# Fitting a nanobody to the helices of a multidrug transporter

How does a protein grip a surface made of helices? Their backbone polar groups mostly pair with one another, so a partner has to work largely with side chains, which at this site are a mixture of aromatic, aliphatic, polar and charged. Our target is a multidrug transporter from Bacillota, and our binder is a nanobody. Every structure and binding change here is a computational prediction, not an observation.

Target: MAEYEFKEKDWKLFRAKIGGWQEAYMEKLLEEYKEILSEDIPASKRFWKLEKKIREDQKNPGVLIDDMRRSTMLVNLYSLIGWQVISLEDLSDFSEDLQKKVAWFTGR

Starting nanobody: QVQLQESGGGLEQPGGSLRLSCATSGVSVFAADLGWYRQAPGKQRELVATFRNVIKPEYADFVEGRFTISRDNAKNTVYLQMNGLRPEDTAVYYCHARALDLETYEPGEYWGQGTQVTVSS

Predicted structure:
Amino acid sequence: MAEYEFKEKDWKLFRAKIGGWQEAYMEKLLEEYKEILSEDIPASKRFWKLEKKIREDQKNPGVLIDDMRRSTMLVNLYSLIGWQVISLEDLSDFSEDLQKKVAWFTGR
Amino acid sequence: QVQLQESGGGLEQPGGSLRLSCATSGVSVFAADLGWYRQAPGKQRELVATFRNVIKPEYADFVEGRFTISRDNAKNTVYLQMNGLRPEDTAVYYCHARALDLETYEPGEYWGQGTQVTVSS
Repeated sequence: MAEYEFKEKDWKLFRAKIGGWQEAYMEKLLEEYKEILSEDIPASKRFWKLEKKIREDQKNPGVLIDDMRRSTMLVNLYSLIGWQVISLEDLSDFSEDLQKKVAWFTGR
Repeated sequence: QVQLQESGGGLEQPGGSLRLSCATSGVSVFAADLGWYRQAPGKQRELVATFRNVIKPEYADFVEGRFTISRDNAKNTVYLQMNGLRPEDTAVYYCHARALDLETYEPGEYWGQGTQVTVSS
């Protein structure tokens, strides 16, 4: 069985932080959307470029996490790092074991 | 137990195409660097294409735009579309993952069994 007991503290932190991380990330996306709307191309092309961008961004964990459970927390954290929604500094309050596992993935 | 299973290899003519598939279990394509290496007889295993930092495709120089790595997240599968095949592409192609083991939650590196690609002259 996986070691989830020490992760309850980490899980509470994750639940407490994920909303703020996603809000900050979506602010960044909103700026990208403004850039698309400001391009010097026909309105229809800006409309459909934006639609495609938003549809693709829904695959990003900084926008949407479909499976938010204790057992998926580490997978979701790896994904958030990989998509550059967060960095290792954002995990400084998490357990040392969790930080080491995430650092392995990013630092090689 | 992490498992990577390749398929789609075979014999092809120069200029032909093949699509390799790597079905994964015990890992998540959302939390892994997945890709392809190859090894020709008497040569060292070399990178062909991989996703770096989960999402960034990286290709070896010898690919020269002929191969495309992709993935289907719903199927936990990574693909290598190989076009413009040449005799020097003949090798065993291996699926490779740097990933979290979903049962143990320990990170690791994993290899598939390999699939033979042969391009005749």

Numbering runs sequentially along each chain and follows no antibody scheme. Mutations are always in the nanobody, whose binding loops are CDR1, CDR2 and CDR3. Each mutant is built from and compared with the best design so far, the working design.

## CDR1 and CDR3 against the helices

What does Ser28Ala/Leu34Val do in CDR1? The starting nanobody cannot be placed reliably on the target, so we have no earlier contacts to consult.

Prediction: Binding is much stronger, and this becomes the working design. Ala28 rests against target Val75, while Val34 makes no lasting contact. A methyl group may suit valine better than a hydroxyl does, or Val34 may reshape the loop from within; the pair shares the credit.

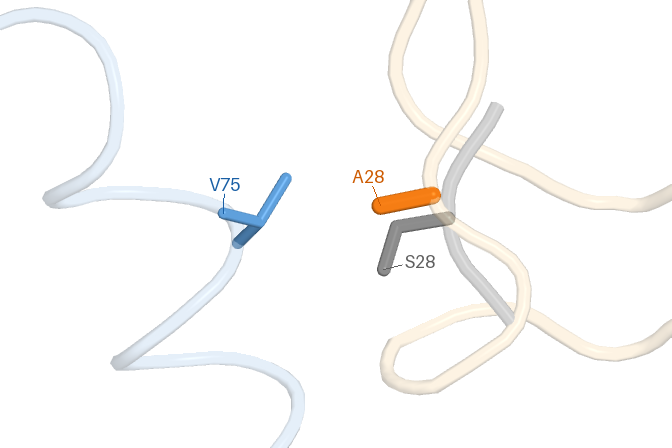
Ser28Ala beside target Val75, with the old side chain gray, the new one orange and the target blue. Here and below, any dashes link polar atoms that lie close in one sampled model; the text goes by what most predictions agree on, which may be fewer bonds.

What about Ala31Met/Tyr105Asp? Ala31 touches target Val75. Tyr105, in CDR3, lies against target Lys7, Ser71 and Leu74 and makes a backbone hydrogen bond to target Lys101.

Prediction: The mutant scores far below the working design and has no dependable binding position. Trading a broad ring for a small charged group could be responsible, as could crowding by methionine.

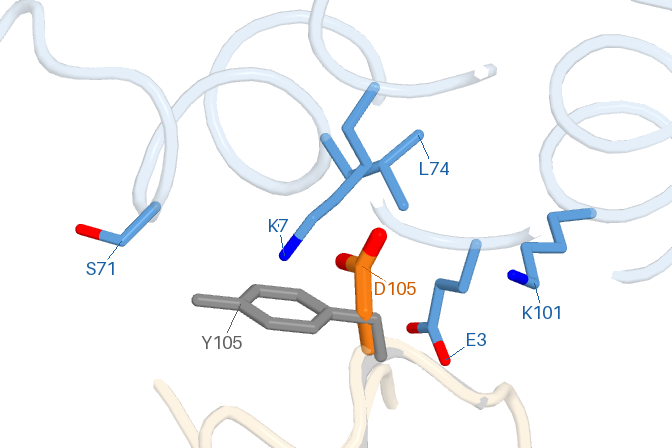
Tyr105Asp, overlaid on the earlier pose, with target Glu3, Lys7, Ser71, Leu74 and Lys101.

How does Ala31Tyr fare, offering target Val75 an aromatic ring in place of a methyl group?

Prediction: It comes out far behind, and no trustworthy complex emerges. A ring offers more surface only if there is room for it, and here there may be none.

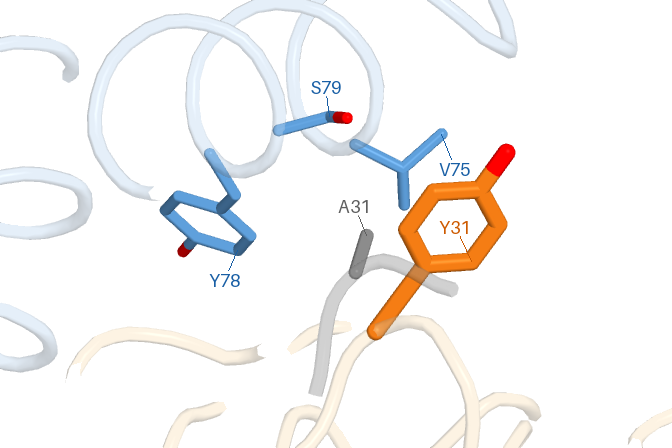
Ala31Tyr with target Val75, Tyr78 and Ser79.

Suppose the same contact with target Val75 goes to a compact, rigid residue, through Ala31Pro?

Prediction: Binding weakens sharply, and the nanobody's placement becomes uncertain. Proline restricts the backbone and removes its amide hydrogen, so the loop's shape may matter as well as the space available.

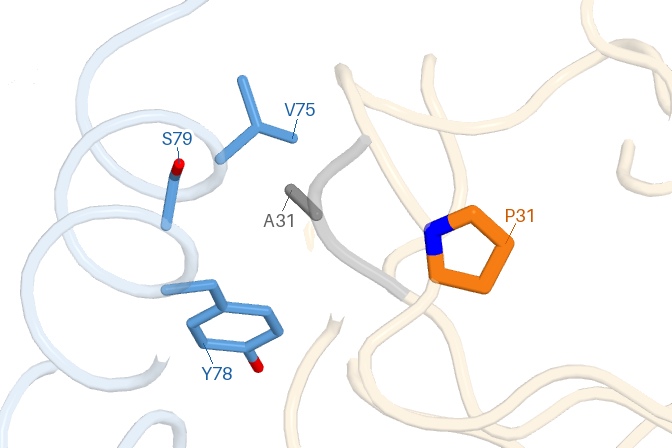
Ala31Pro, overlaid on the earlier pose, with target Val75, Tyr78 and Ser79.

Next door, Ala32 only grazes target Phe105. What follows from Ala32Asp?

Prediction: The effect is strongly negative, with no clear bound arrangement. A carboxylate is costly to strip of water, and a nearby phenyl ring would probably offer little in return.

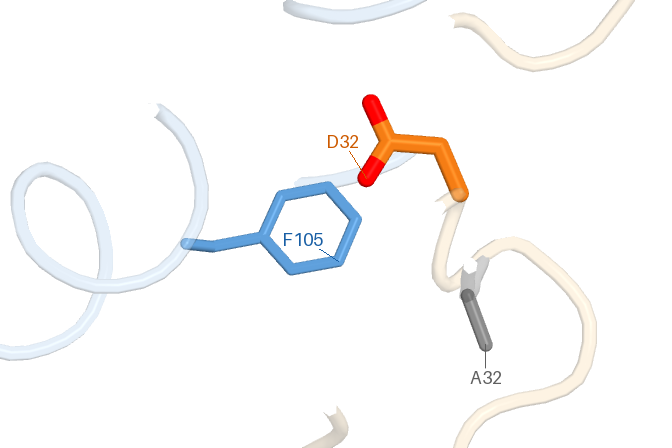
Ala32Asp, overlaid on the earlier pose, near target Phe105.

In CDR3, Arg98 lies against target Trp104 and hydrogen-bonds to the backbone of target Trp104 and Phe105. What happens with Arg98Lys, which keeps the charge?

Prediction: Binding is weaker. Lys98 touches both aromatic residues but makes neither hydrogen bond, and its charge sits near that of target Arg108. Arginine's flat, branched set of hydrogen-bond donors probably reaches the backbone in a way that lysine's single amino group cannot.

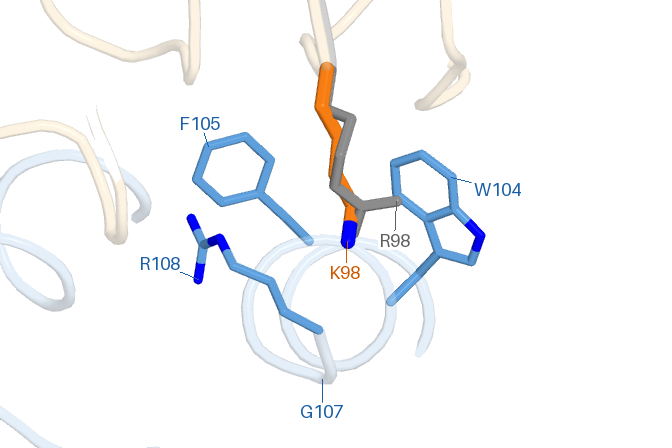
Arg98Lys with target Trp104, Phe105, Gly107 and Arg108.

Back at the alanine that touches target Val75, what do you expect of Ala31Trp?

Prediction: This mutant falls far behind and cannot be positioned with confidence. Taken with tyrosine, proline and the methionine double mutant, it suggests a close fit that accepts neither extra bulk nor a constrained backbone. Ala31 stays.

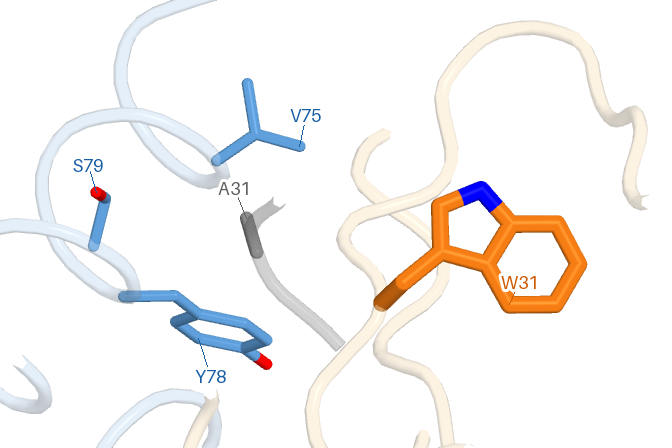
Ala31Trp, overlaid on the earlier pose, with target Val75, Tyr78 and Ser79.

## CDR2 at target Trp83, and neighbouring CDR1

Ile55, in CDR2, sits against target Gly82 and Trp83. What does removing one carbon, through Ile55Val, do?

Prediction: The mutant comes out ahead and becomes the working design. Val55 keeps the contact with target Trp83 and gives up target Gly82. The shorter branch may settle more easily, though the contacts alone do not explain the gain.

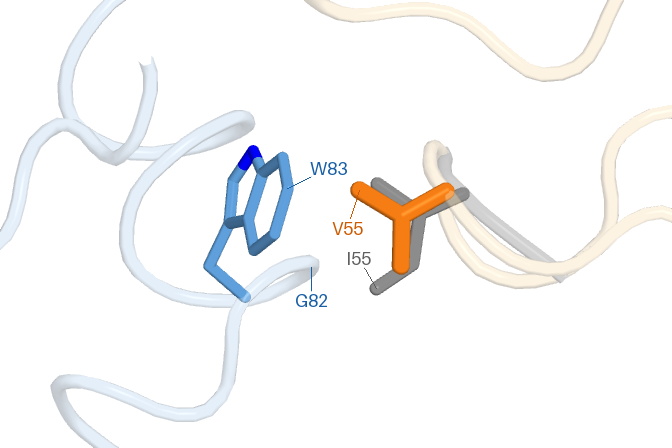
Ile55Val with target Gly82 and Trp83.

Phe30 leans on target Val75 and Ser79, and Val55 on target Trp83. Where does Phe30Asn/Val55Ile land?

Prediction: It scores far below the working design. Asn30 merely brushes target Ser79, Ile55 still meets target Trp83, and binder Arg98 loses its hydrogen bond to the backbone of target Phe105. Undoing the previous gain probably costs something, and losing the ring plausibly adds to it.

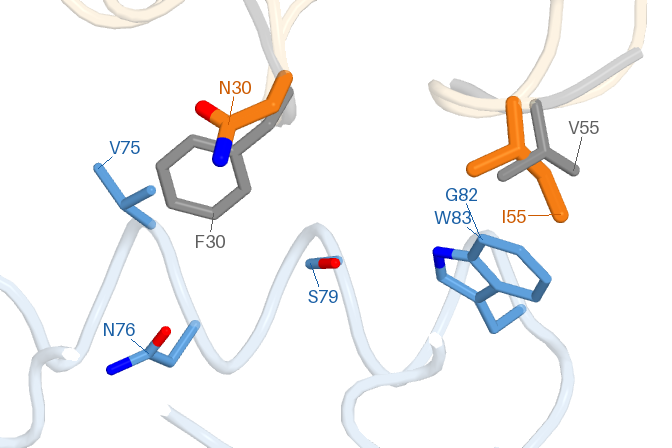
Phe30Asn/Val55Ile with target Val75, Asn76, Ser79, Gly82 and Trp83.

And Asp33Pro/Val55Arg? Asp33 has a glancing contact with target Phe105, while Val55 rests on target Trp83.

Prediction: Binding is far weaker, and no reliable complex is found. Proline may distort CDR1, or the long, charged arginine may not fit where valine did; we cannot separate the two.

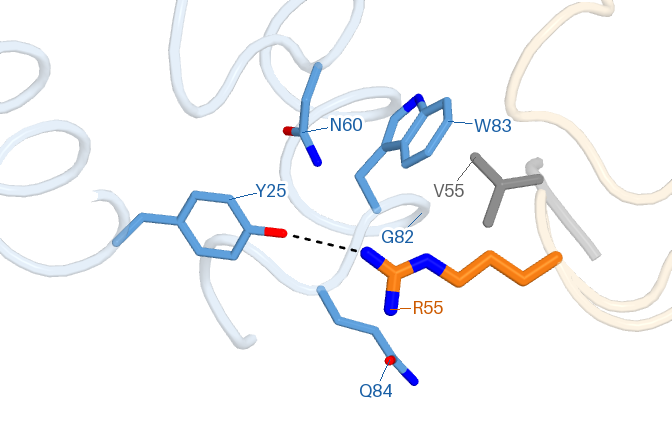
Val55Arg with target Tyr25, Asn60, Gly82, Trp83 and Gln84.

## CDR3 and CDR1 around target Tyr78 and Phe105

Arg98 bonds to the backbone of target Trp104 and Phe105 and touches target Trp104 and the like-charged Arg108. Leu100 lies on target Leu74 and Tyr78. What comes of Arg98Phe/Leu100Ile?

Prediction: The effect is large and negative. Phe98 touches target Trp104, Phe105 and Arg108 without hydrogen bonds, and Ile100 meets target Leu74, Val75 and Phe105. Elsewhere, binder Val54 shifts from target Phe105 to Tyr78, binder Pro107 gains target Phe105, and binder Glu109 leaves target Trp104. The lost hydrogen bonds are a likely cause, as with lysine, but isoleucine's different branching may contribute.

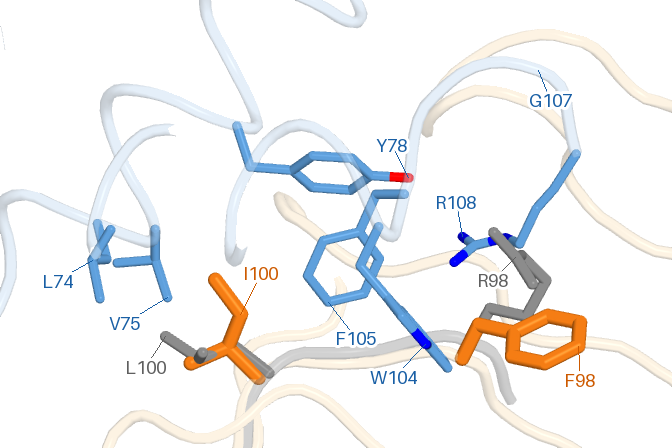
Arg98Phe/Leu100Ile with target Leu74, Val75, Tyr78, Trp104, Phe105 and Arg108.

In the working design, Ala28 only skims target Val75, as Asp33 does target Phe105. How does Ala28Ser/Asp33Asn compare?

Prediction: It comes out far behind, with no settled placement. The starting nanobody also has serine at 28 and also cannot be placed, which is suggestive, but removing the charge at 33 could matter just as much.

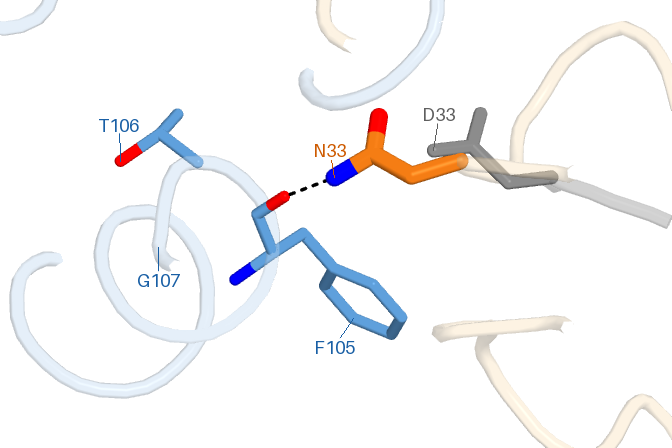
Asp33Asn with target Phe105, Thr106 and Gly107.

What if Leu100Gly takes away the side chain that meets target Leu74 and Tyr78?

Prediction: Binding weakens greatly, and the bound geometry is left unresolved. Glycine probably leaves a gap over these hydrophobic residues, and it may also loosen CDR3.

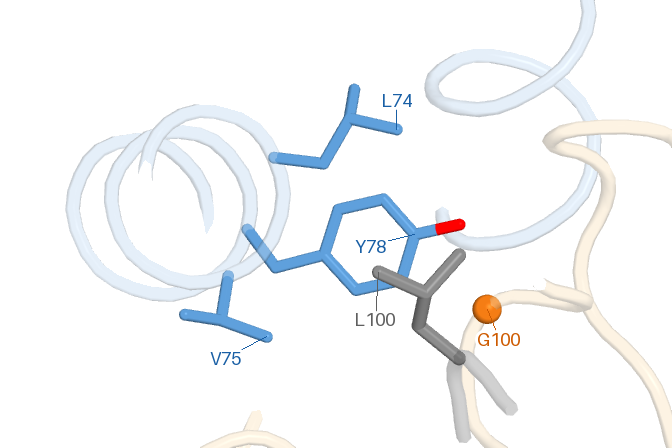
Leu100Gly, overlaid on the earlier pose, with target Leu74, Val75 and Tyr78.

## The loops facing target Gly82, Trp104 and Val75

Val54, in CDR2, contacts target Gly82 and Phe105. What does adding one carbon, through Val54Ile, do?

Prediction: The effect is positive, and the mutation joins the working design. Ile54 keeps target Gly82 and meets target Tyr78 in place of Phe105. Glycine leaves open space on a helix, which the longer branch may fill better.

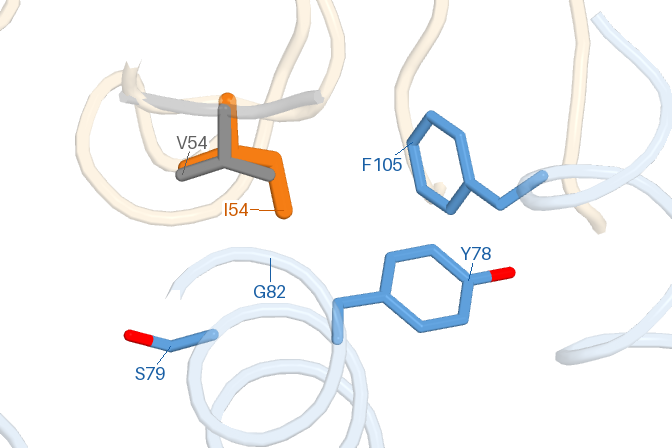
Val54Ile with target Tyr78, Ser79, Gly82 and Phe105.

In CDR3, Pro107 nestles against target Lys101 and Trp104, and Glu109 touches that same tryptophan. How does Pro107Val/Glu109Ile fare?

Prediction: The mutant scores far below the working design and yields no convincing complex. Either the loss of proline's rigidity or the replacement of a charged side chain with a greasy one could be at work.

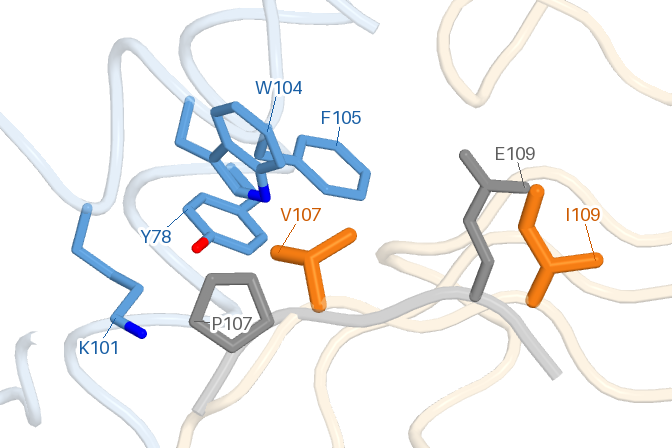
Pro107Val/Glu109Ile with target Tyr78, Lys101, Trp104 and Phe105.

What about Pro107Ile alone, changing the residue against target Lys101 and Trp104 while keeping binder Glu109?

Prediction: Binding is much weaker, and the placement is again unreliable. Replacing proline is enough for this result, perhaps because its ring both holds the loop's turn and fits against the tryptophan.

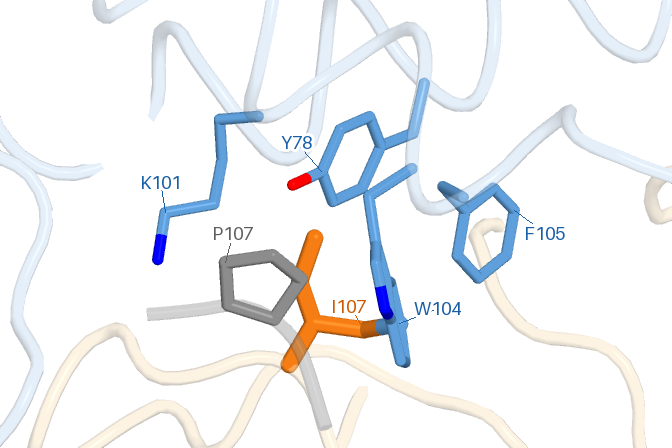
Pro107Ile with target Tyr78, Lys101, Trp104 and Phe105.

In CDR2, Arg52 just reaches target Arg108, and Pro57 has no consistent target partner. What do you make of Arg52Ile/Pro57Ile?

Prediction: It scores above the working design and replaces it. Neither isoleucine holds a contact with the target, but binder Asp33 now settles onto target Phe105, while binder Ile54 leaves target Tyr78. Less repulsion between arginines or a reshaped loop might explain the gain, which cannot be assigned to either mutation alone.

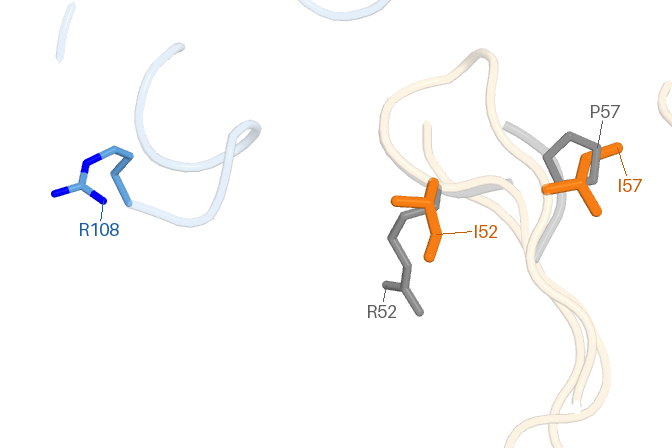
Arg52Ile/Pro57Ile with target Arg108.

Phe30 covers target Val75 and Ser79. What happens when Phe30Leu swaps one hydrophobic side chain for another?

Prediction: The mutant comes out far behind. Leu30 hardly reaches either target residue, although binder Ala28 gains contact with target Val75. With the asparagine double mutant in mind, we can infer that this position needs the ring's reach and flat face, beyond hydrophobicity alone.

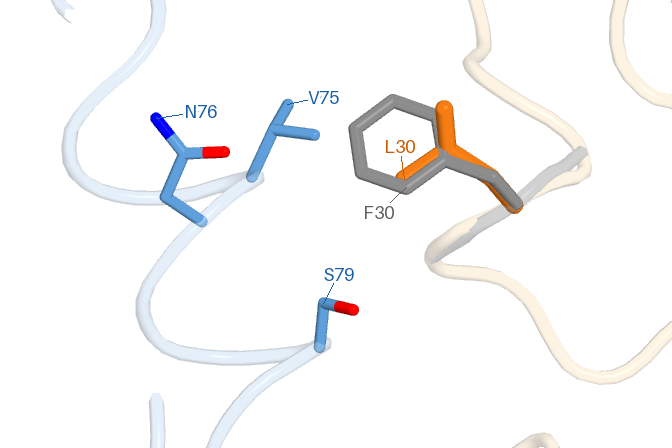
Phe30Leu with target Val75, Asn76 and Ser79.

## The whole interface

The best design overall carries Ser28Ala/Leu34Val/Arg52Ile/Val54Ile/Ile55Val/Pro57Ile. Its predicted binding is far stronger than that of the starting nanobody, and its interface is modelled with confidence.

Final nanobody: QVQLQESGGGLEQPGGSLRLSCATSGVAVFAADVGWYRQAPGKQRELVATFINIVKIEYADFVEGRFTISRDNAKNTVYLQMNGLRPEDTAVYYCHARALDLETYEPGEYWGQGTQVTVSS

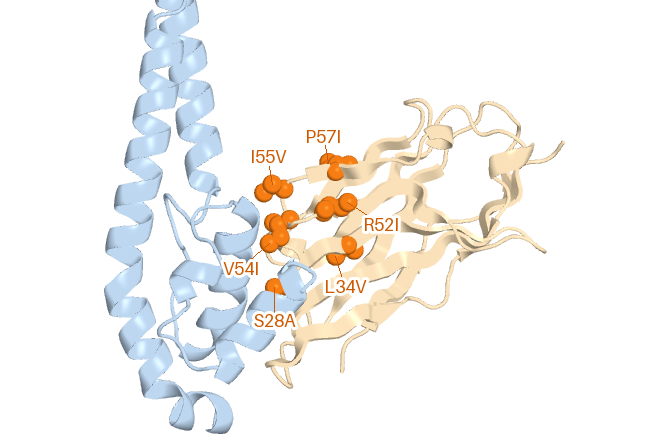
The final complex, with the target pale blue, the nanobody pale orange and the side chains that differ from the start as orange spheres.

So what does this target want? In CDR1, the predictions favor an aromatic Phe30 over target Val75 and Ser79, with a small Ala31 beside it. In CDR3, they favor Arg98 donating hydrogen bonds to the backbone of target Trp104 and Phe105, a hydrophobic Leu100 on target Leu74 and Tyr78, and a rigid Pro107 against target Lys101 and Trp104. In CDR2, they favor branched hydrophobic residues sized to within a carbon: isoleucine at 54, against target Gly82 and Phe105, and valine at 55, against target Trp83. The pairs Ala28/Val34 and Ile52/Ile57 are also favored, possibly through indirect effects.

Other modelled contacts are never tested singly. Binder Tyr105 touches target Tyr4 and Leu74, hydrogen-bonds to that tyrosine and makes a backbone hydrogen bond to target Lys101. Binder Glu106 forms a salt bridge with the same lysine, while binder Asp33 and Glu109 lie on target Phe105 and Trp104, respectively.

The predictions argue against bulk or proline at binder position 31, aspartate at 32, shrinking the side chains at 30 or 100, and giving up Arg98 or Pro107. They favor keeping these anchors and adjusting the hydrophobic residues around them.